Substitutions in a nanobody against a DUF2442 protein

The target is a bacterial DUF2442 domain-containing protein.

Target sequence: MQWDVVEVKLCGEYALQVRFRDGVEGRVSFLPSFFRGVFASLKDQAQFNQVRLIEGVVTWPGELDLAPDAMHDEIKRNGHWLLA

Starting nanobody, numbered sequentially along the chain: EVQLVESGGGLVQPGGSLRLSCAASGFEFKIYDMSWVRQAPGKGLEWVATIGAFSTYTYYVDSVKGRFTISRDNAKKSLYLQMNSLRAEDTAVYYCARTNRYPEGGQTTLEIDHRGQGTLVTVSS

The predicted pose of the binder on its target:
Amino acid sequence: MQWDVVEVKLCGEYALQVRFRDGVEGRVSFLPSFFRGVFASLKDQAQFNQVRLIEGVVTWPGELDLAPDAMHDEIKRNGHWLLA
Amino acid sequence: EVQLVESGGGLVQPGGSLRLSCAASGFEFKIYDMSWVRQAPGKGLEWVATIGAFSTYTYYVDSVKGRFTISRDNAKKSLYLQMNSLRAEDTAVYYCARTNRYPEGGQTTLEIDHRGQGTLVTVSS
Repeated sequence: MQWDVVEVKLCGEYALQVRFRDGVEGRVSFLPSFFRGVFASLKDQAQFNQVRLIEGVVTWPGELDLAPDAMHDEIKRNGHWLLA
Repeated sequence: EVQLVESGGGLVQPGGSLRLSCAASGFEFKIYDMSWVRQAPGKGLEWVATIGAFSTYTYYVDSVKGRFTISRDNAKKSLYLQMNSLRAEDTAVYYCARTNRYPEGGQTTLEIDHRGQGTLVTVSS
């Protein structure tokens, strides 16, 4: 898919750099307030830092993931995605 | 435009203290890790301290541990370095730096995204 993520790197506290198959790239940053509900465990840096790619999707343990199409749209529009 | 403006440098005797400040503008300060780096006369850049965007992470080079404290105020878009028990080897130009930090592979790689013009700290009798 054009929205497949092909690279993800930790680049700071609650921050990722991502690149998509179509060459779009940008920063995904999280305010601590985002870490609620199913994402609450990711407030722990050790858990957040276990981010990886599974079949083009940014994923954490516990089957937590970010929708690649939403990420792609936001980064293409604004150059970055800030989740709060 | 990303701007980082350092201040607070000066001449100080060994054992003295200084507090450096950095005013940030032109970017979302609160979501970036920040560092102080320094360059002694005739030397390359040396990483001094790093603080995470939300201050849950700090790191110091061994030579300054216990003497220097990095801090930030996200509301004021400001980064600080409190330097106590200064030594002659601390003499350098100190730079405020917006920093990418890559902890992969069991080692941390530091990359300077932007830095300011620097502020000179001279520690001399």

Every structure and every change in binding described here comes from computation, not measurement.

1. The binder's Asp33, in CDR1, rests against target Gly12 and hydrogen-bonds to the backbone of target Glu13, close to that residue's own negative charge. Is binding preserved, improved, or reduced by changing Asp33 to Gln? Result: Greatly reduced, by prediction. The candidate has no reliably modelled complex, and the starting sequence remains the working design. The short aspartate's fit against the target backbone may be worth more than relief from charge repulsion.

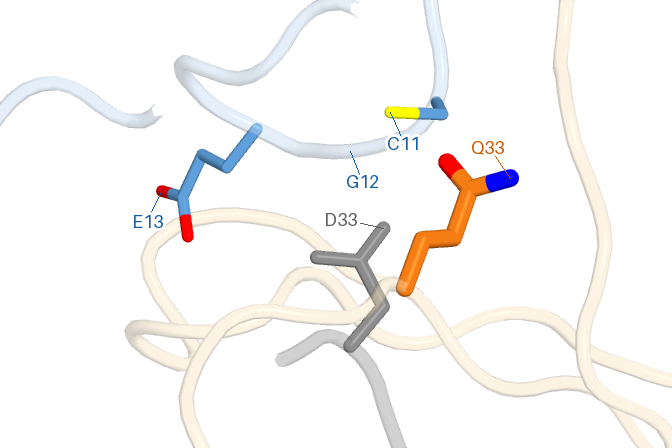
Asp33 to Gln, with the old side chain in gray, the new one in orange, and target Cys11, Gly12 and Glu13 in blue. Throughout, dashed lines are the polar contacts of just the one model drawn; only those that persist from model to model count as bonds in the text.

2. Next door in CDR1, Tyr32 lies against target Arg27. Is the Tyr32 to Lys candidate likely to gain or lose affinity? Result: It is predicted to lose a great deal, so Tyr32 stays. Its placement on the target is uncertain. Lysine removes an aromatic face suited to arginine and would bring two positive charges together, either of which could explain the loss.

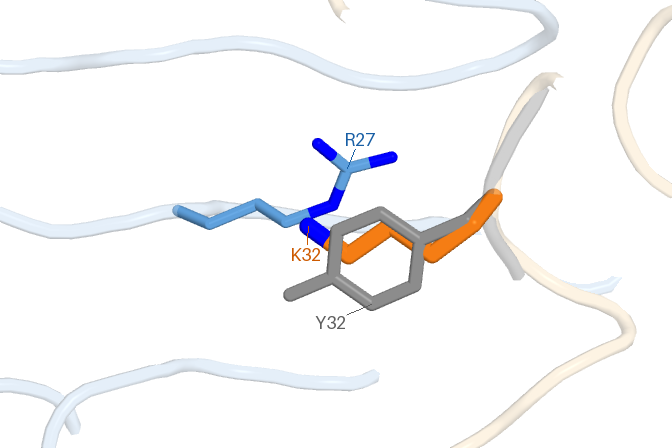
Tyr32 to Lys, overlaid on the earlier design's pose beside target Arg27.

3. In CDR2, the binder's Phe54 touches target Glu13, Tyr14, Leu31 and Pro32, while its backbone hydrogen-bonds to Glu13. Does the Phe54 to Arg candidate retain less affinity than the working design? Result: Yes, it is expected to retain less, and it is set aside. No dependable binding arrangement emerges. This largely nonpolar patch probably suits a phenyl ring better than a flexible, charged side chain.

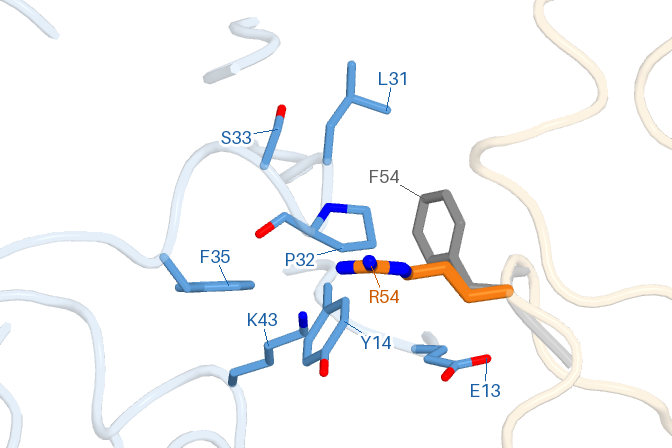
Phe54 to Arg, overlaid on the earlier design's pose, with target residues including Glu13, Tyr14, Leu31 and Pro32.

4. The binder's Asp33 still contacts target Gly12 and the Glu13 backbone. Is the Asp33 to Ile candidate going to bind worse? Result: Yes, far worse in the prediction, so aspartate stays. The candidate cannot be placed with confidence. Isoleucine's side chain cannot hydrogen-bond, and since polar glutamine also fares badly, the site seems to need aspartate's particular length and chemistry.

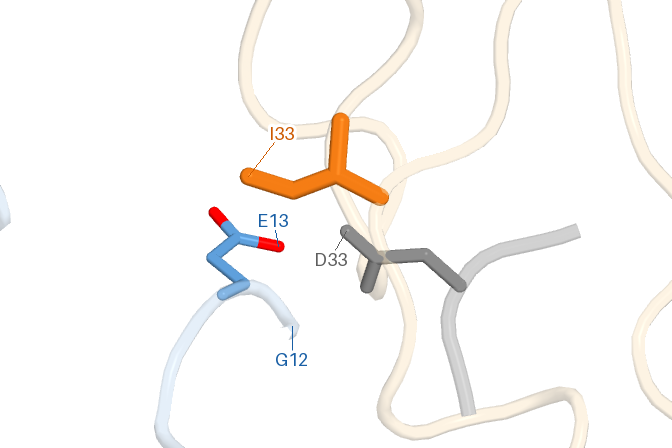
Asp33 to Ile, with target Gly12 and Glu13.

5. Gly52, in the binder's CDR2, only grazes target Glu13. Would the Gly52 to Leu candidate outcompete the working design? Result: No, it is predicted to lose, and glycine is kept. The complex is too uncertain to show new contacts. A bulky side chain here may crowd or reshape the loop whose backbone holds target Glu13.

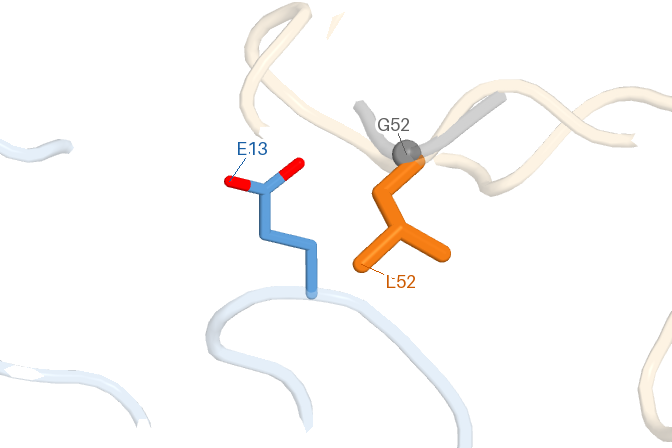
Gly52 to Leu, overlaid on the earlier design's pose near target Glu13.

6. In CDR3, the binder's Tyr102 lies along target strand residues Lys9, Leu10 and Cys11. Would Tyr102 to Phe make the binder better? Result: Probably not; predicted binding looks unchanged, and tyrosine stays. Phenylalanine touches the same residues, while binder Tyr57 gains contact with target Glu13 and a hydrogen bond to its backbone. The hydroxyl at position 102 appears dispensable.

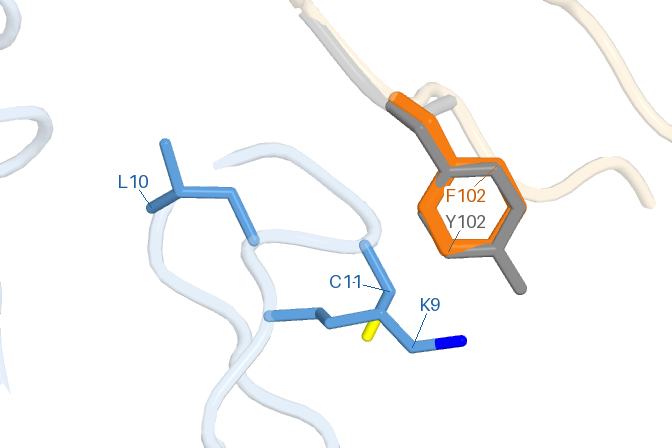
Tyr102 to Phe, with target Lys9, Leu10 and Cys11.

7. The binder's Thr56, in CDR2, sits against target Glu13 and hydrogen-bonds to it through both backbone and side chain. Is binding preserved, improved, or reduced following Thr56 to Leu? Result: Greatly improved, as computed, and this candidate becomes the working design. Leucine gives up the side-chain hydrogen bond but keeps the other contacts and reaches target Tyr14. The backbone of binder Tyr57 now bonds to Glu13, and binder Asp33 is no longer close to that residue's charge. Added nonpolar packing and a better-seated glutamate plausibly outweigh the lost bond.

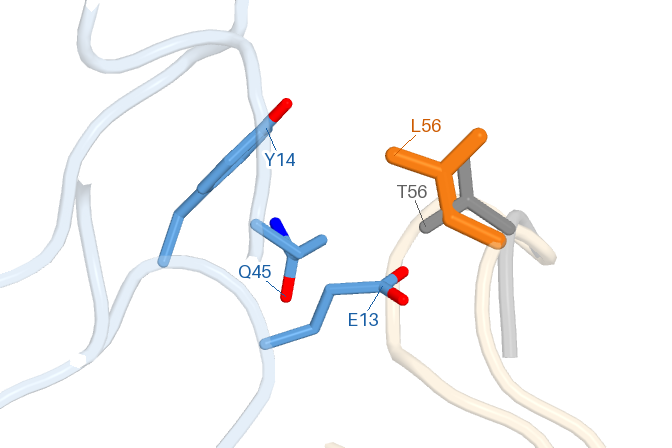
Thr56 to Leu, with target Glu13, Tyr14 and Gln45.

8. The ring of binder Tyr32 leans on target Arg27. Is the Tyr32 to Trp candidate likely to gain or lose affinity? Result: Likely neither; modelled affinity holds, and the working design keeps tyrosine. Tryptophan meets the same arginine, which suggests that either aromatic ring can supply a surface that lysine cannot.

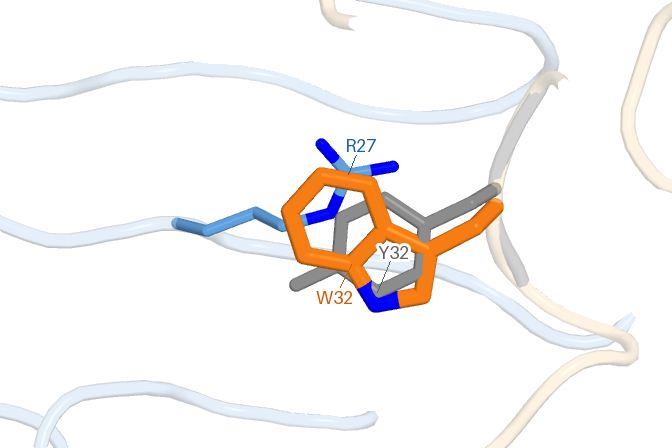
Tyr32 to Trp, with target Arg27.

9. Lys30, in the binder's CDR1, rests on target Leu31. Does the Lys30 to Ile candidate retain less affinity than the working design? Result: Yes, its predicted affinity is lower, so lysine stays. Isoleucine hardly reaches Leu31. Binder Ile31 gains packing against target Arg27 and Leu82, and binder Asn100 gains a hydrogen bond to Arg27, but these apparently do not compensate. Lysine's long hydrocarbon stem may span a gap that the shorter, branched residue cannot.

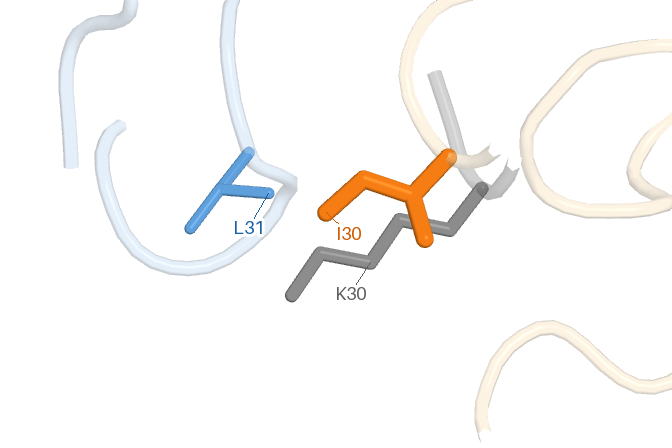
Lys30 to Ile, with target Leu31.

10. The binder's Pro103, in CDR3, contacts target Leu10. Is the Pro103 to Leu candidate going to bind worse? Result: No, it is predicted to bind better, and Leu103 joins Leu56 in the working design. The new side chain keeps the Leu10 contact and extends to Asn49 in a target helix. Its longer reach probably covers more surface than the compact proline ring.

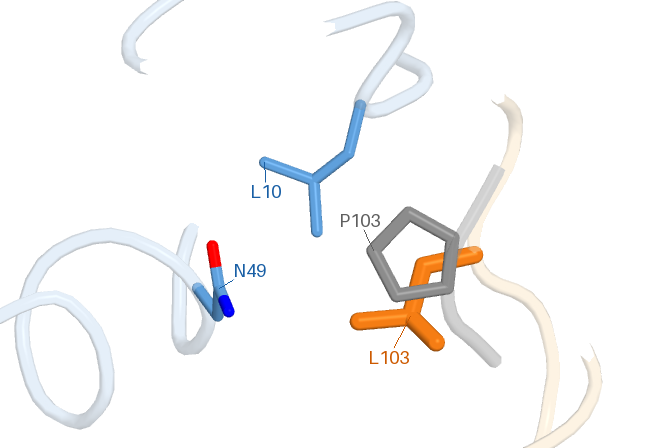
Pro103 to Leu, with target Leu10 and Asn49.

11. Binder Leu56 touches target Glu13 and Tyr14, with a backbone hydrogen bond to Glu13. With Leu103 in place, would the Leu56 to Thr candidate outcompete the working design? Result: No, it is expected to lose by a wide margin, so leucine stays. Threonine regains its side-chain bond to Glu13 but loses Tyr14. Binder Tyr57 trades its backbone bond to Glu13 for packing, and binder Asp33 is again near the like charge. This reversal supports the idea that leucine helps both directly and through its neighbors.

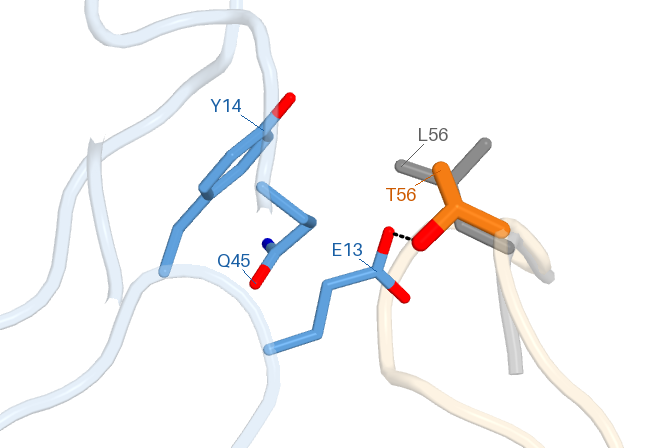
Leu56 to Thr, with target Glu13, Tyr14 and Gln45.

12. Binder Phe54 now nestles among target Tyr14, Leu31 and Pro32, its backbone still bonded to Glu13. Would Phe54 to Leu make the binder better? Result: Probably not; predicted binding looks far worse, and phenylalanine is kept. No trustworthy pose is found. With both arginine and leucine disfavored, the patch seems to call for a broad, flat ring as well as nonpolar character.

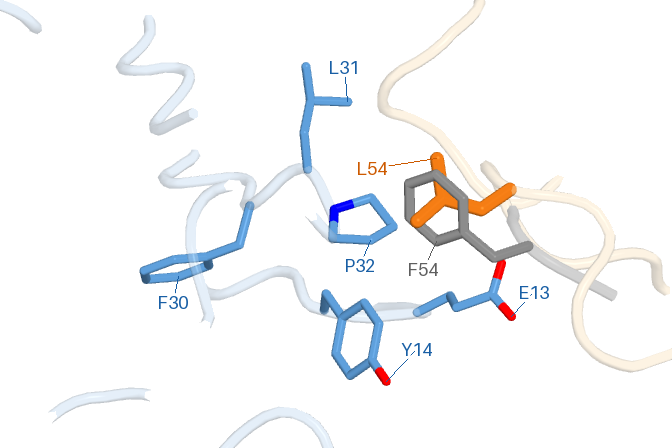
Phe54 to Leu, with target Glu13, Tyr14, Phe30, Leu31 and Pro32.

13. Arg101, in the binder's CDR3, forms backbone-to-backbone hydrogen bonds with target Cys11 and Gly12. Is binding preserved, improved, or reduced following Arg101 to Leu? Result: Sharply reduced in the prediction, so arginine stays. Leucine keeps the bond to Cys11 but loses the one to Gly12. Elsewhere, binder Tyr57 gains packing on target Glu13 and a bond to its backbone, and binder Asn100 bonds to target Arg27. Arginine may help align CDR3 with the target strand, although these backbone contacts leave its side chain's role unclear.

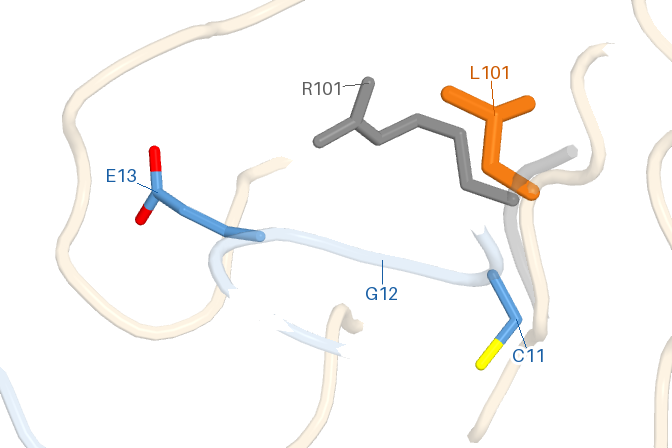
Arg101 to Leu, with target Cys11, Gly12 and Glu13.

14. The binder's Glu104, also in CDR3, just brushes target Lys9. Is the Glu104 to Gln candidate likely to gain or lose affinity? Result: Likely neither; computed affinity is about the same, and the substitution is not adopted. Glutamine's contact is equally faint, so any attraction between the opposite charges probably contributes little.

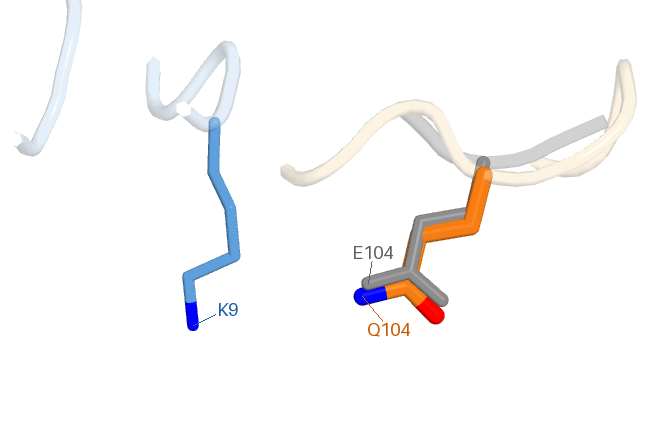
Glu104 to Gln, with target Lys9.

15. Binder Tyr32 still lies against target Arg27, now in a design that carries Leu103. Does the Tyr32 to Trp candidate retain less affinity than this working design? Result: No, it is predicted to hold more, and Trp32 is carried forward. Arg27 remains its partner, and the larger ring may cover the arginine more fully. The same substitution is neutral with proline at binder position 103, however, and the contacts do not explain the difference.

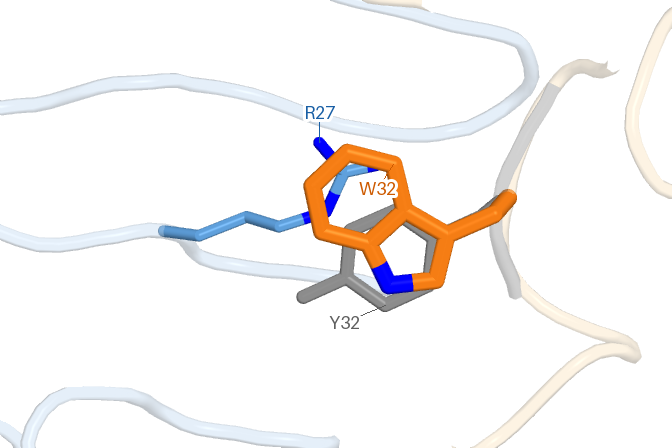
Tyr32 to Trp, beside target Arg27.

16. Thr58, in the binder's CDR2, makes no consistent contact with the target. Is the Thr58 to Ile candidate going to bind worse? Result: No, about equally, as modelled, and threonine stays. Isoleucine finds no lasting partner either, which probably explains why the change in polarity matters so little.

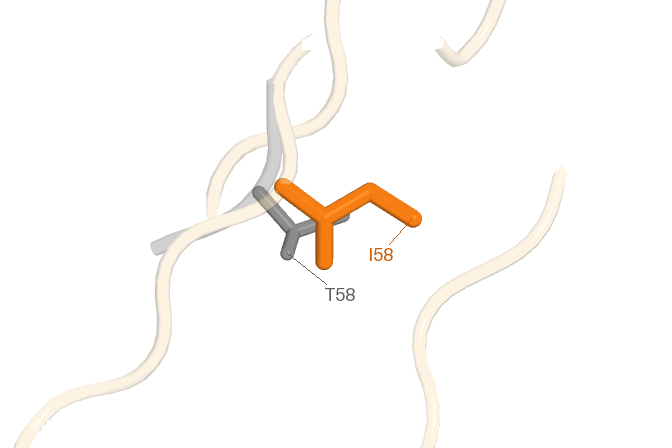
Thr58 to Ile, with no target residue near enough to be drawn.

17. The binder's Thr99, in CDR3, has only a glancing contact with target Cys11. Would the Thr99 to Val candidate outcompete the working design? Result: Plausibly not; they are predicted to be evenly matched, so the working design stands. Valine has a similar shape and touches Cys11 just as lightly, suggesting that the hydroxyl is not needed.

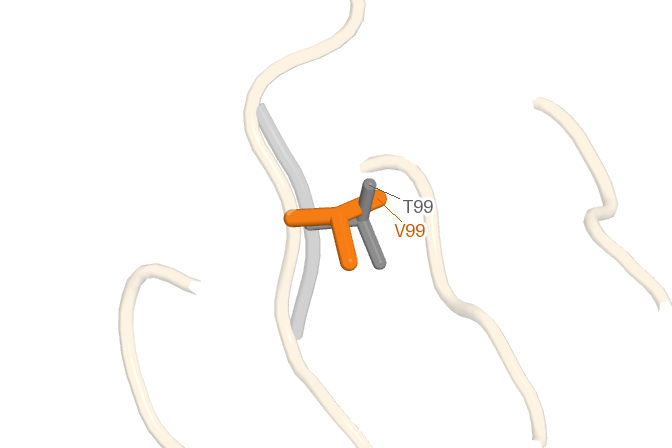
Thr99 to Val, with no target residue close enough to appear.

18. Binder Leu56 continues to contact target Tyr14 and Glu13, bonding to the latter through its backbone. With Trp32 present, would Leu56 to Thr make the binder better? Result: Probably not; predicted binding looks worse, and leucine is kept. The side-chain bond to Glu13 returns, but the Tyr14 contact and binder Tyr57's backbone bond disappear, and binder Asp33 again sits near Glu13's charge. The same trade seems to favor leucine here too.

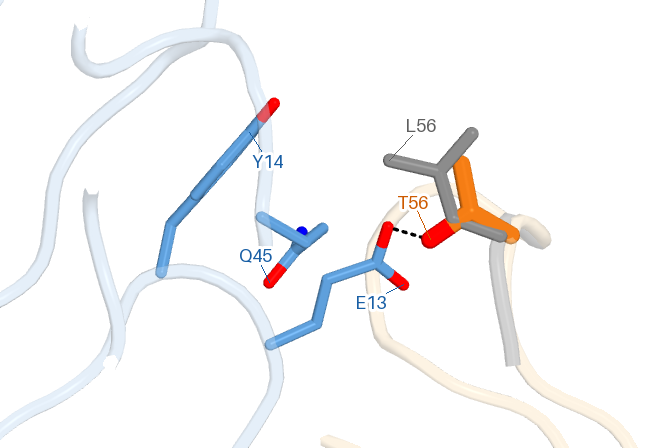
Leu56 to Thr, beside target Glu13, Tyr14 and Gln45.

19. In CDR2, the binder's Tyr57 hydrogen-bonds through its backbone to target Glu13. Is binding preserved, improved, or reduced following Tyr57 to Arg? Result: Greatly reduced, by prediction, so tyrosine stays. The candidate has no well-defined position on the target. Although arginine could in principle attract glutamate, tyrosine may be needed to support the loop's shape; the backbone contact alone does not explain the loss.

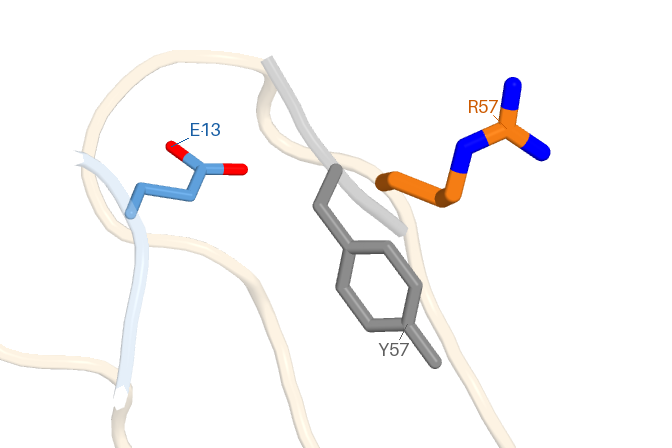
Tyr57 to Arg, with target Glu13.

The best design overall combines Tyr32 to Trp, Thr56 to Leu and Pro103 to Leu. Its interface is modelled with confidence, and it is predicted to bind far better than the starting nanobody.

Final sequence: EVQLVESGGGLVQPGGSLRLSCAASGFEFKIWDMSWVRQAPGKGLEWVATIGAFSLYTYYVDSVKGRFTISRDNAKKSLYLQMNSLRAEDTAVYYCARTNRYLEGGQTTLEIDHRGQGTLVTVSS

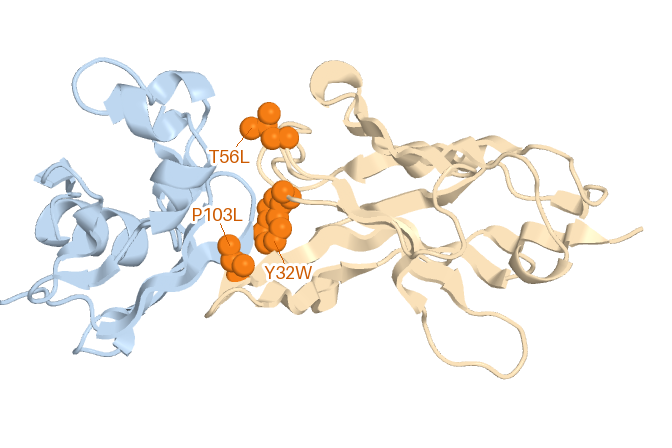
The whole final complex, with the target in pale blue, the binder in pale orange, and the side chains that differ from the start as orange spheres.

The predictions favor a binder that surrounds target Glu13 with backbone hydrogen bonds from CDR2 residues 53 to 57 and covers the nonpolar surface beside it. That means an aromatic Phe54 against target Tyr14, Leu31 and Pro32, and a nonpolar Leu56 long enough to reach Tyr14, with a small Gly52 and an aromatic Tyr57 retained alongside.

In CDR1, they favor an aromatic residue at position 32 against target Arg27, with tryptophan preferred in the final setting, along with the short, acidic Asp33 at the target backbone and the long Lys30 reaching target Leu31. In CDR3, they favor Arg101, whose backbone pairs with target Cys11 and Gly12, either tyrosine or phenylalanine at 102, and Leu103 spanning target Leu10 and Asn49.

Binder positions 58, 99 and 104 tolerate the substitutions tried, without predicted gain. The changes to avoid, on these predictions, are lysine at 32, arginine at 54 or 57, leucine at 52, 54 or 101, isoleucine at 30, glutamine or isoleucine at 33, and threonine at 56.